Variants of a nanobody designed against an Imperialibacter peptidylprolyl isomerase

The target is a peptidylprolyl isomerase from Imperialibacter.

Target sequence: MLTVQKEHIISLRYTMKDDQGVLLEDRMSGRPVEFLYGSGEILPELEANLSGMVPGDVANLNFSTELGNSLVSYFFEVVVEDVRKATESEIANGRPEGAKENTDCGPECECW

Starting nanobody (VHH), numbered sequentially along the chain: EVQLVESGGGLVQPGGSLRLSCAASGFNIGNSAMSWVRQAPGKGLEWIGTITVFGTTFYNPSLKSLVTISRDNSKNTLYLQMNSLRAEDTATYYCAASKGKVLLNKDGNYDYWGQGTTVTVSS

Predicted starting complex, target first:
């Protein structure tokens, strides 16, 4: 199994709560969230807590991050669904290239 | 060509409310995290908040009770609702985006910026 590390695409499922227990996001079902590790797509503190995990791993994470000039705490329940090596193109673009990532979203529109 | 155009600024009395708009073209705002940032005269940039591709909003804690970020994907438009305005909220307000960022981007390094809309809070 590959570990969560630089130059890999991570498929993640999670719930996110604030420090008062309010559910902010629930991404446990449907399509997983995919990102390139180290790309800045997710909170650095979350990313650091995922380092070295393997597919099938589950964790409950609590960390603080700086928003503006203040520290704010979040609680995550995470499931690492998949880890795969990123392609050279994905590393260059800083993001995963899934089925929607053919860079073509219409003649007058940038596909992001 | 990506463009962001803010509107809705102007003169407002203390205690008043104002809604700013950011009309986006050249990309779908539902595919990017979008941020509001402001700059008071003679001051640095102050991050207001971000809406993620999933619709989750994150705010500067010092401003959280005063602002609400929303979007209307069918109009490709981002909004900033501001309430209980004070003289210290006088600033130029910008919307901003970074290509490839789908979640929170709090570092102020944005690829695209609007020209800004000026809000003046005065009697």
């Amino acid at each position: 199994m590959l570990t969560v590390q630089k130059e890999h695409i991570i498929s993640l499922r999670y719930t996110m709560k604030d420090d008062q227990g309010v559910l902010l996001e629930d991404r446990m079902s449907g399509r997983p969230v995919e990102f390139l590790y180290g790309s800045g797509e997710i909170l650095p503190e979350l990313e650091a807590n995922l380092s070295g995990m393997v597919p099938g791993d589950v964790a409950n994470l609590n960390f603080s991050t700086e928003l503006g000039n203040s520290l704010v705490s979040y609680f995550f329940e995470v499931v690492v669904e998949d880890v795969r090596k990123a392609t050279e193109s994905e590393i260059a673009n800083g993001r995963p290239e899934g089925a929607k990532e053919n860079t073509d979203c219409g003649p007058e529109c940038e596909c992001w | 060509e990506v463009q962001l155009v803010e509107s809705g600024g102007g003169l407002v009395q203390p205690g008043g409310s104002l809604r700013l708009s950011c009309a986006a073209s050249g990309f779908n705002i539902g595919n990017s995290a979008m941020s509001w940032v402001r700059q008071a005269p003679g001051k640095g940039l102050e991050w207001i908040g971000t809406i993620t591709v999933f619709g989750t909003t994150f705010y500067n804690p010092s401003l959280k009770s005063l602002v609400t970020i929303s979007r209307d994907n069918s109009k490709n438009t981002l909004y900033l609702q501001m309430n209980s305005l004070r003289a210290e909220d006088t600033a130029t307000y910008y919307c901003a985006a970074s290509k490839g960022k789908v979640l929170l981007n709090k570092d102020g390094n944005y690829d695209y910026w609007g020209q800004g809309t000026t809000v003046t809070v005065s009697s």

All structures and effects on binding described here are predicted by computation, and none has been measured.

Step 1 introduces N31→W in CDR1 of the starting design, the initial baseline, and the modelled interface deteriorates. N31 lies against target W112. The variant cannot be placed reliably on the target, so its contacts are unknown, but a second indole ring may be too bulky here. The mutation is dropped.

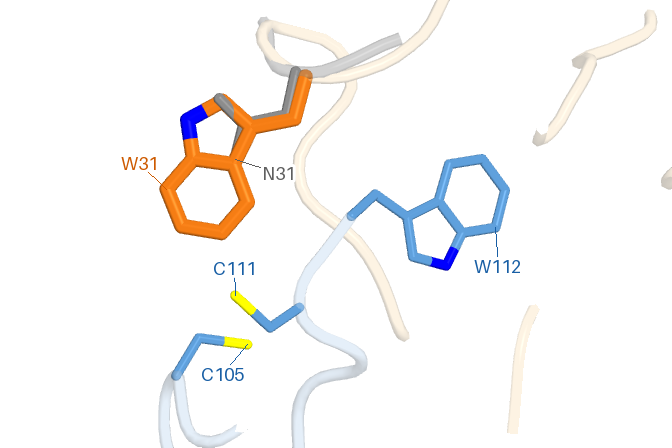
N31→W overlaid on the baseline pose, with the old side chain gray, the new one orange, and target C105, C111 and W112 blue. Throughout, dashed lines are the polar contacts of just the one model drawn; the discussion ignores those that don't recur across predictions.

In step 2, K99→I in CDR3 is predicted to weaken binding. The lysine forms a salt bridge with target E110 and rests against target W112. Isoleucine is uncharged and cannot make that ion pair, which may be why no dependable pose emerges. K99 stays.

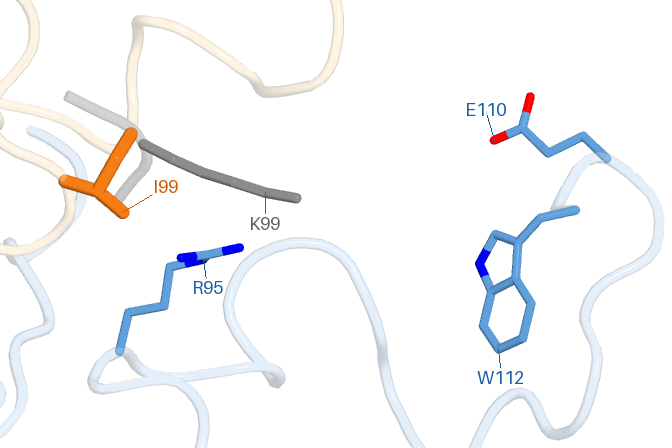
K99→I with target R95, E110 and W112.

Step 3 combines F54→K in CDR2 with A97→F in CDR3, and the modelled interface deteriorates sharply. In the baseline, F54 lies across target E25, R27 and V33, while A97 touches target W112. The variant, whose placement is uncertain, removes an aromatic ring from one contact and adds bulk at another. The two effects cannot be separated here, and neither mutation is kept.

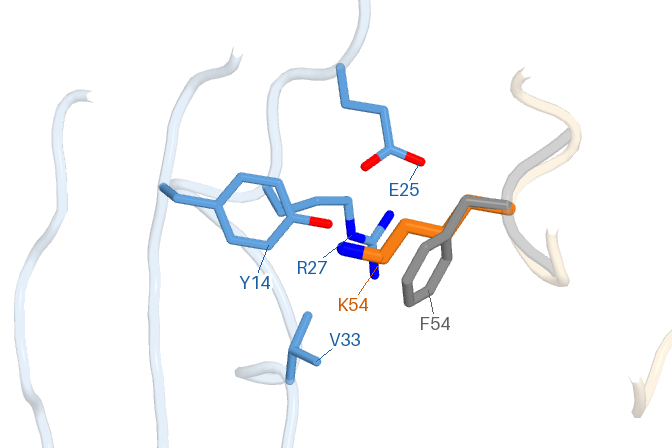
F54→K overlaid on the baseline pose, beside target Y14, E25, R27 and V33.

Step 4 pairs K99→Y with L104→N, both in CDR3, and is predicted to weaken binding greatly. Tyrosine lacks the charge that pairs K99 with target E110, and asparagine puts a polar amide where L104 meets target L43 and L67. Either could account for the lack of a well-defined complex, and both are discarded.

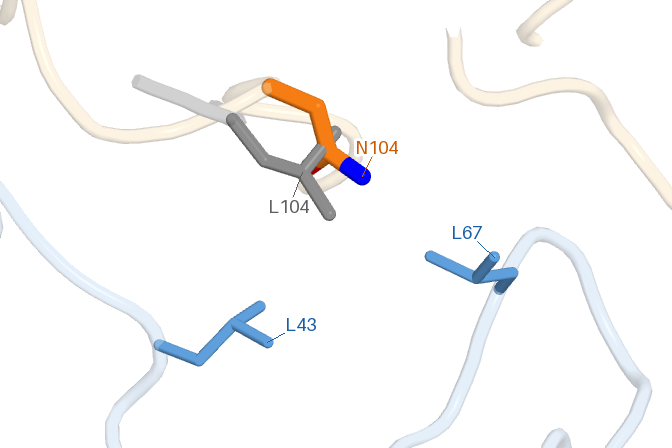
L104→N overlaid on the baseline pose, beside target L43 and L67.

With F27→M in CDR1 and K106→L in CDR3, the modelled interface deteriorates in step 5. F27 contacts target W112, whereas K106 runs along target E66 and L67 and hydrogen-bonds to the E66 backbone. The replacements remove an aromatic ring and a hydrogen-bond donor, but with no trustworthy pose it is unclear which matters more. The baseline stands.

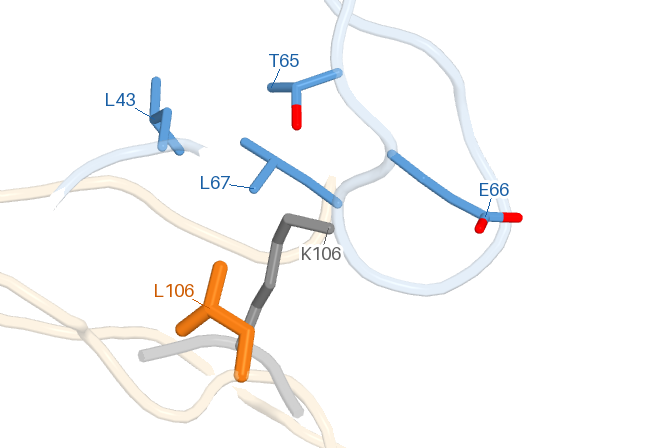
K106→L overlaid on the baseline pose, near target T65, E66 and L67.

Step 6, T52→K in CDR2, is predicted to weaken binding substantially. T52 only grazes target E25. Although a lysine might seem a good partner for that carboxylate, the variant finds no settled position, suggesting that the site has too little room for a long, charged side chain. Threonine is retained.

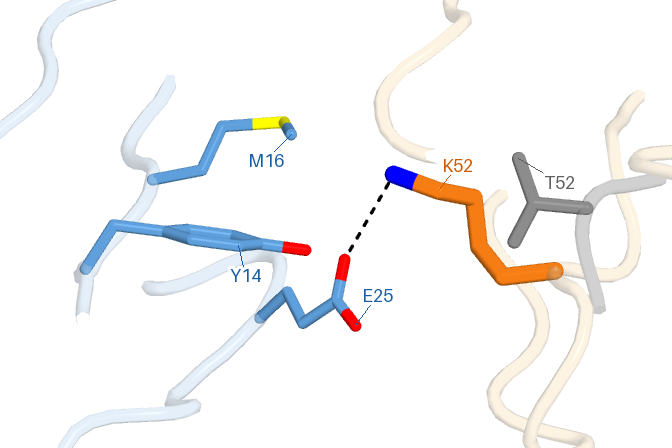
T52→K with target Y14, M16 and E25.

In step 7, K106→Y in CDR3 leaves the modelled interface about as good as before. Tyrosine preserves the contacts with target E66 and L67, and exchanges the hydrogen bond to the E66 backbone for one to target T65. Binder T52 also gains a hydrogen bond to target E25. These changes appear to balance out, and the mutation is not carried forward.

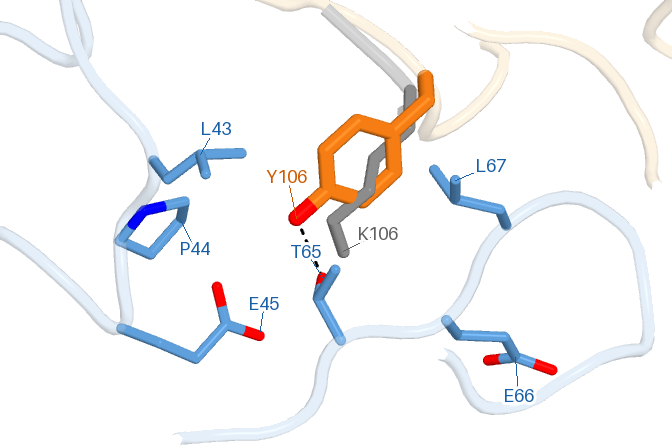
K106→Y with target L43, T65, E66 and L67.

Step 8 makes two CDR3 mutations, K99→R and N105→T, and the modelled interface deteriorates. Arginine keeps the positive charge that K99 offers target E110, though with a different shape next to target W112, and N105 has no persistent target contact. The variant's pose is unresolved, and the contacts do not explain the loss. Both mutations are dropped.

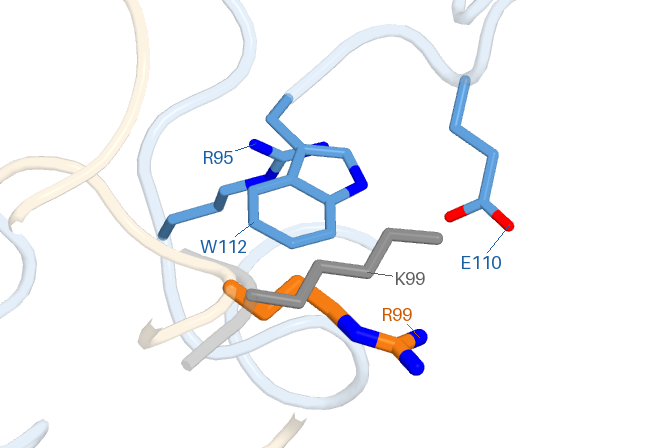
K99→R overlaid on the baseline pose, near target R95, E110 and W112.

For step 9, L104→E in CDR3, the prediction is much weaker binding. L104 sits against the nonpolar side chains of target L43 and L67, and the glutamate variant has no reliable pose. Burying a carboxylate between leucines is probably costly, a reading consistent with the asparagine in step 4. The baseline is unchanged.

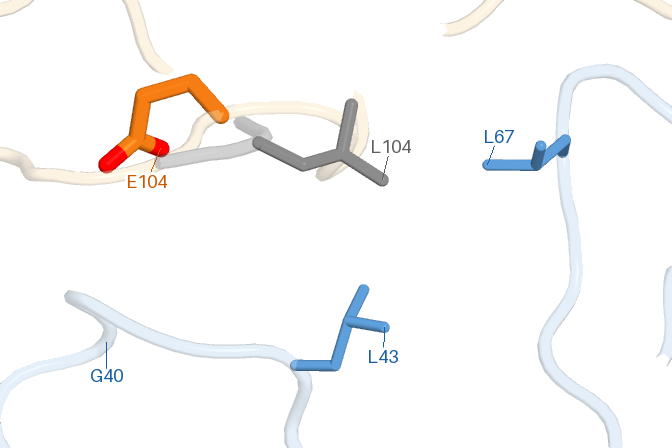
L104→E overlaid on the baseline pose, beside target G40, L43 and L67.

The mutation in step 10 is F54→I in CDR2, and the modelled interface deteriorates severely. Isoleucine is hydrophobic too, yet the variant no longer docks in a defined way. The surface formed by target E25, R27 and V33 therefore seems to need the reach or flat face of the phenyl ring. F54 remains.

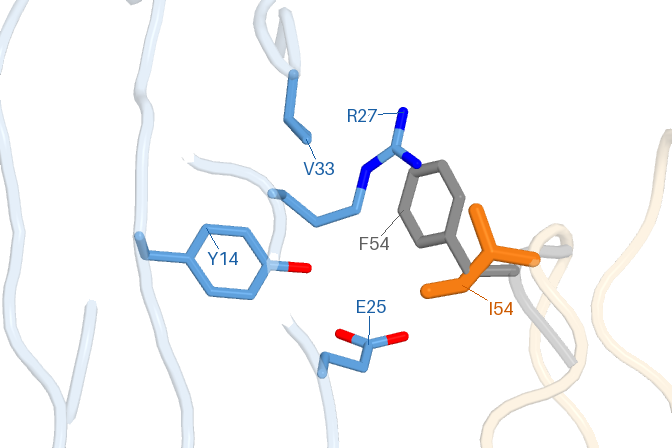
F54→I overlaid on the baseline pose, near target Y14, E25, R27 and V33.

Step 11, A97→L in CDR3, is predicted to weaken binding. The alanine methyl group touches target W112, while the leucine's contacts cannot be assigned with confidence. A larger side chain may crowd the base of the loop, as phenylalanine may in step 3. Alanine is kept.

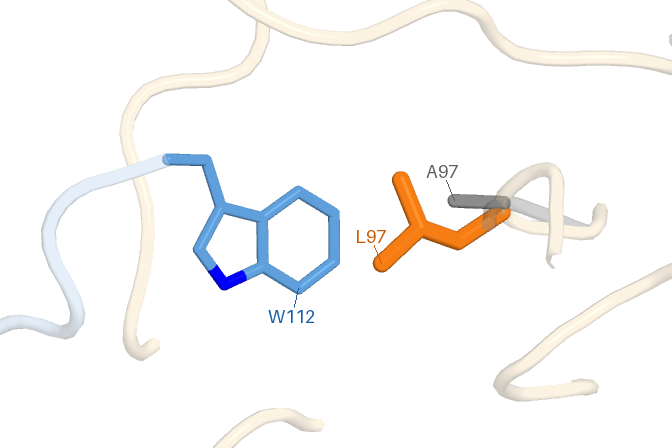
A97→L overlaid on the baseline pose, beside target W112.

Step 12 introduces S32→Y in CDR1, and the modelled interface improves. S32 lies against target W112, whereas the tyrosine only brushes target R95 in a shifted pose. Binder F27 and K99 also leave W112, and binder G26 loses its backbone hydrogen bond with target E110. In return, binder T52 hydrogen-bonds to target E25, and binder K101 bonds to the backbone of target E34 and pairs its own backbone with that of target E41. The gain probably comes from this repositioning more than from the tyrosine's light contact. The variant becomes the baseline.

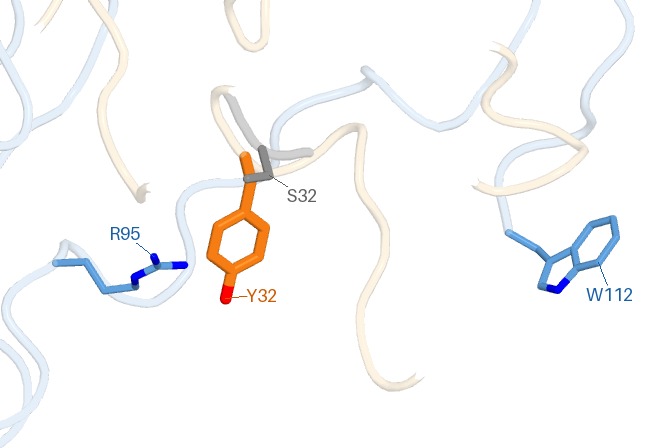
S32→Y with target R95 and W112.

In step 13, Y32→E at the same position is predicted to weaken binding markedly. Glutamate could in principle pair with target R95, which Y32 skims, but no convincing complex results. Since tyrosine outperforms both serine and glutamate, its bulk may help support the shifted pose. Y32 stays.

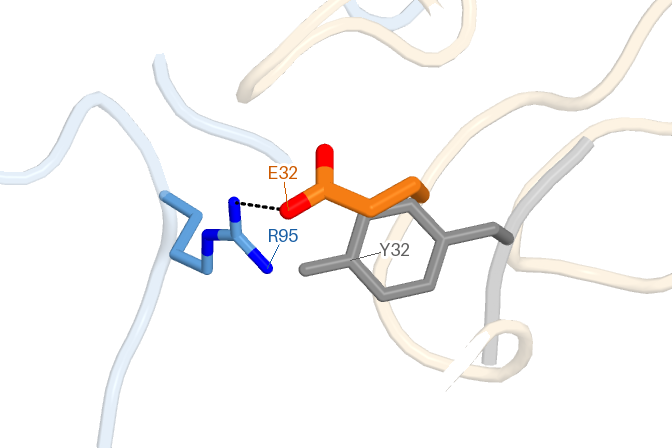
Y32→E with target R95.

Step 14, V102→I in CDR3, is predicted to strengthen binding. Valine already sits among target Y14, I42 and F76. Isoleucine keeps these contacts and also reaches target L46, and as the pose adjusts its backbone hydrogen-bonds to the backbones of target E41 and L43. Binder L104 gains contact with target L67. Fuller occupation of the hydrophobic pocket and the backbone pairing apparently outweigh a new approach of binder K99 to the like-charged target R95. I102 joins Y32 in the baseline.

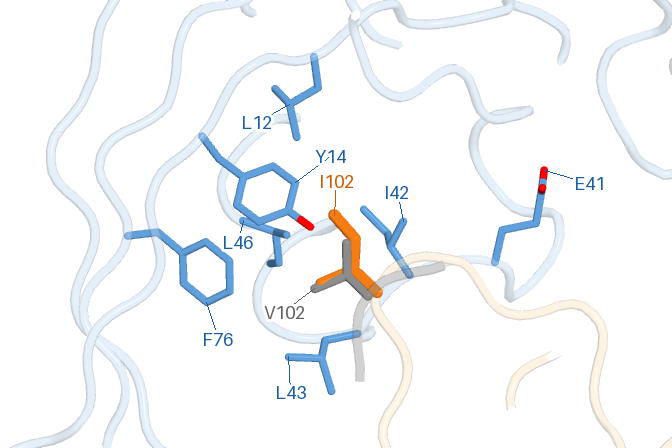
V102→I with target Y14, E41, I42, L43, L46 and F76.

With L103→G in CDR3, step 15 leaves predicted binding essentially unchanged. L103 makes only glancing contact with target G40 through L43, and glycine retains a faint touch on L43. The pose shifts, bringing binder K99 and K101 against target E41. The leucine side chain seems to contribute little, but its removal brings no clear gain and is not adopted.

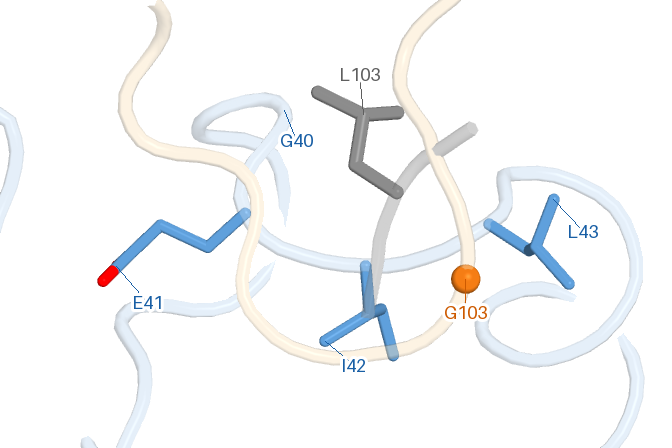
L103→G with target G40, E41, I42 and L43.

Step 16 tests F54→R in CDR2, and the modelled interface deteriorates sharply. F54 still covers target E25, R27 and V33, whereas the arginine variant cannot be positioned with any certainty. Repulsion from R27 may contribute, but loss of the aromatic ring is what arginine, isoleucine and lysine have in common here. The mutation is rejected.

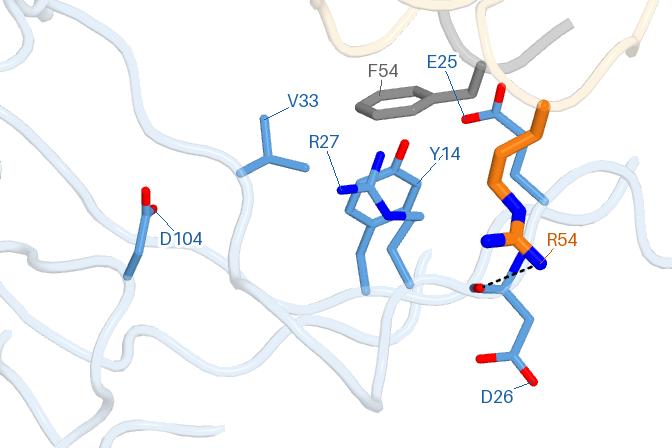
F54→R with target Y14, E25, R27 and V33.

Step 17 combines L103→G and L104→P in CDR3, and the modelled interface improves. G103 lightly touches target M16 and L43. Proline keeps the leucine's contacts with target L43 and L67 but gives up target Y74, and in the shifted pose binder K99 is no longer close to target R95. Because L103→G alone is neutral on the same baseline, the gain points to the proline, although it may depend on the neighbouring glycine. Its ring plausibly constrains the loop while keeping the contact nonpolar. Both mutations enter the baseline.

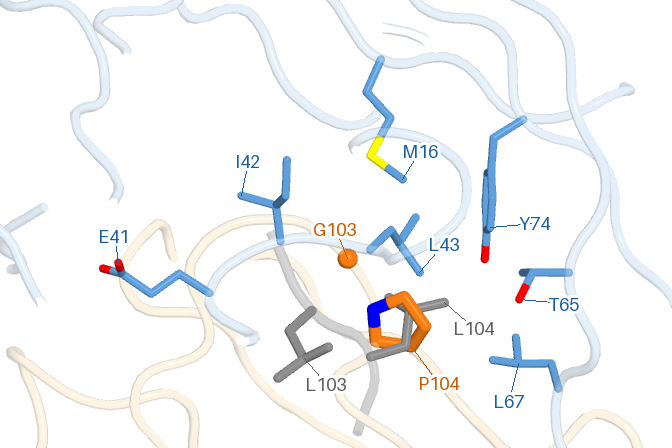
L103→G and L104→P with target M16, L43, L67 and Y74.

In step 18, K99→R in CDR3 makes no appreciable difference to predicted binding. In this baseline K99 hydrogen-bonds to the backbone of target N93, while arginine only skirts target E41, N93 and G94. That hydrogen bond thus appears dispensable in the present pose. Lysine is retained.

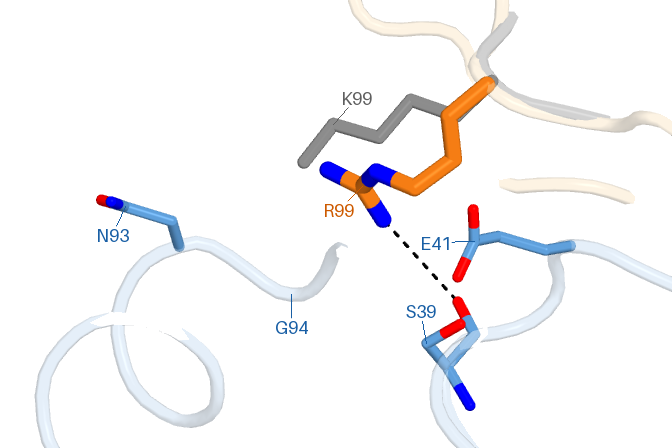
K99→R with target S39, E41, N93 and G94.

Step 19 pairs N28→T in CDR1 with K106→P in CDR3, and the modelled interface holds roughly steady. Neither residue at position 28 engages the target consistently. Proline stays against target L67 but lacks the lysine's contacts with target T65 and E66, including the hydrogen bond to the E66 backbone. As in step 7, that bond seems not to be essential. Neither mutation is kept.

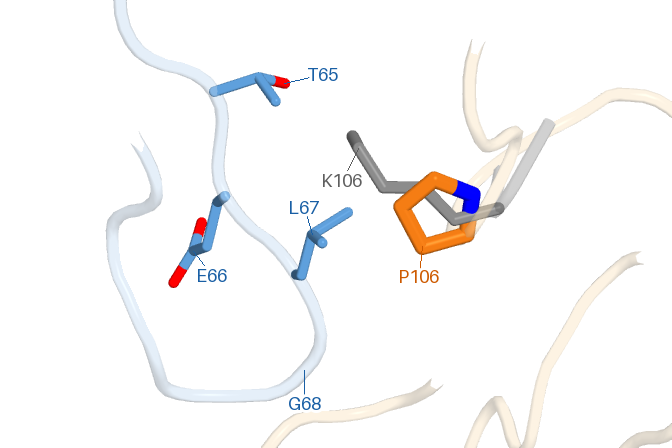
K106→P with target T65, E66, L67 and G68.

The best design overall is that of step 17, which carries S32→Y, V102→I, L103→G and L104→P and is predicted to bind far better than the starting nanobody.

Final sequence: EVQLVESGGGLVQPGGSLRLSCAASGFNIGNYAMSWVRQAPGKGLEWIGTITVFGTTFYNPSLKSLVTISRDNSKNTLYLQMNSLRAEDTATYYCAASKGKIGPNKDGNYDYWGQGTTVTVSS

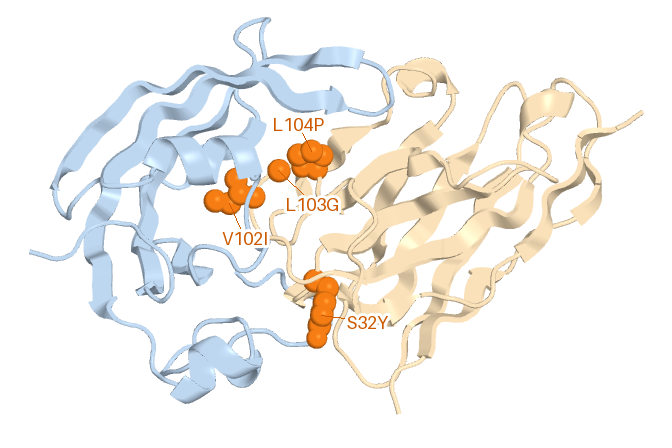
The final complex, with the target pale blue, the binder pale orange and the side chains that differ from the start as orange spheres.

Against this target, the predictions favor an interface carried by CDR3 and CDR2. In CDR3, isoleucine suits position 102 better than valine, reaching target Y14, V33, I42, L46 and F76 while its backbone pairs with target E41 and L43. Beside it, binder K101 forms a salt bridge with target E41 and hydrogen-bonds to the target backbone at E34 and E41. Position 104 needs a nonpolar residue against target L43 and L67, and proline preceded by glycine is the best arrangement tried.

In CDR2, the favored residues are an aromatic F54 over target E25, R27 and V33, the small hydroxyl-bearing T52 and T56 bonded to E25, and F58 against target M16 and Y74. Binder framework residues W47 and P61 add contact around target L67. Tyrosine is preferred at binder position 32, probably for its effect on the pose, while positions 99, 103 and 106 tolerate some substitutions, depending on the background. The predictions argue against extra bulk at binder positions 31 and 97, at least in the starting pose, and most strongly against lysine at 52, glutamate at 32 or 104, and loss of the aromatic ring at 54.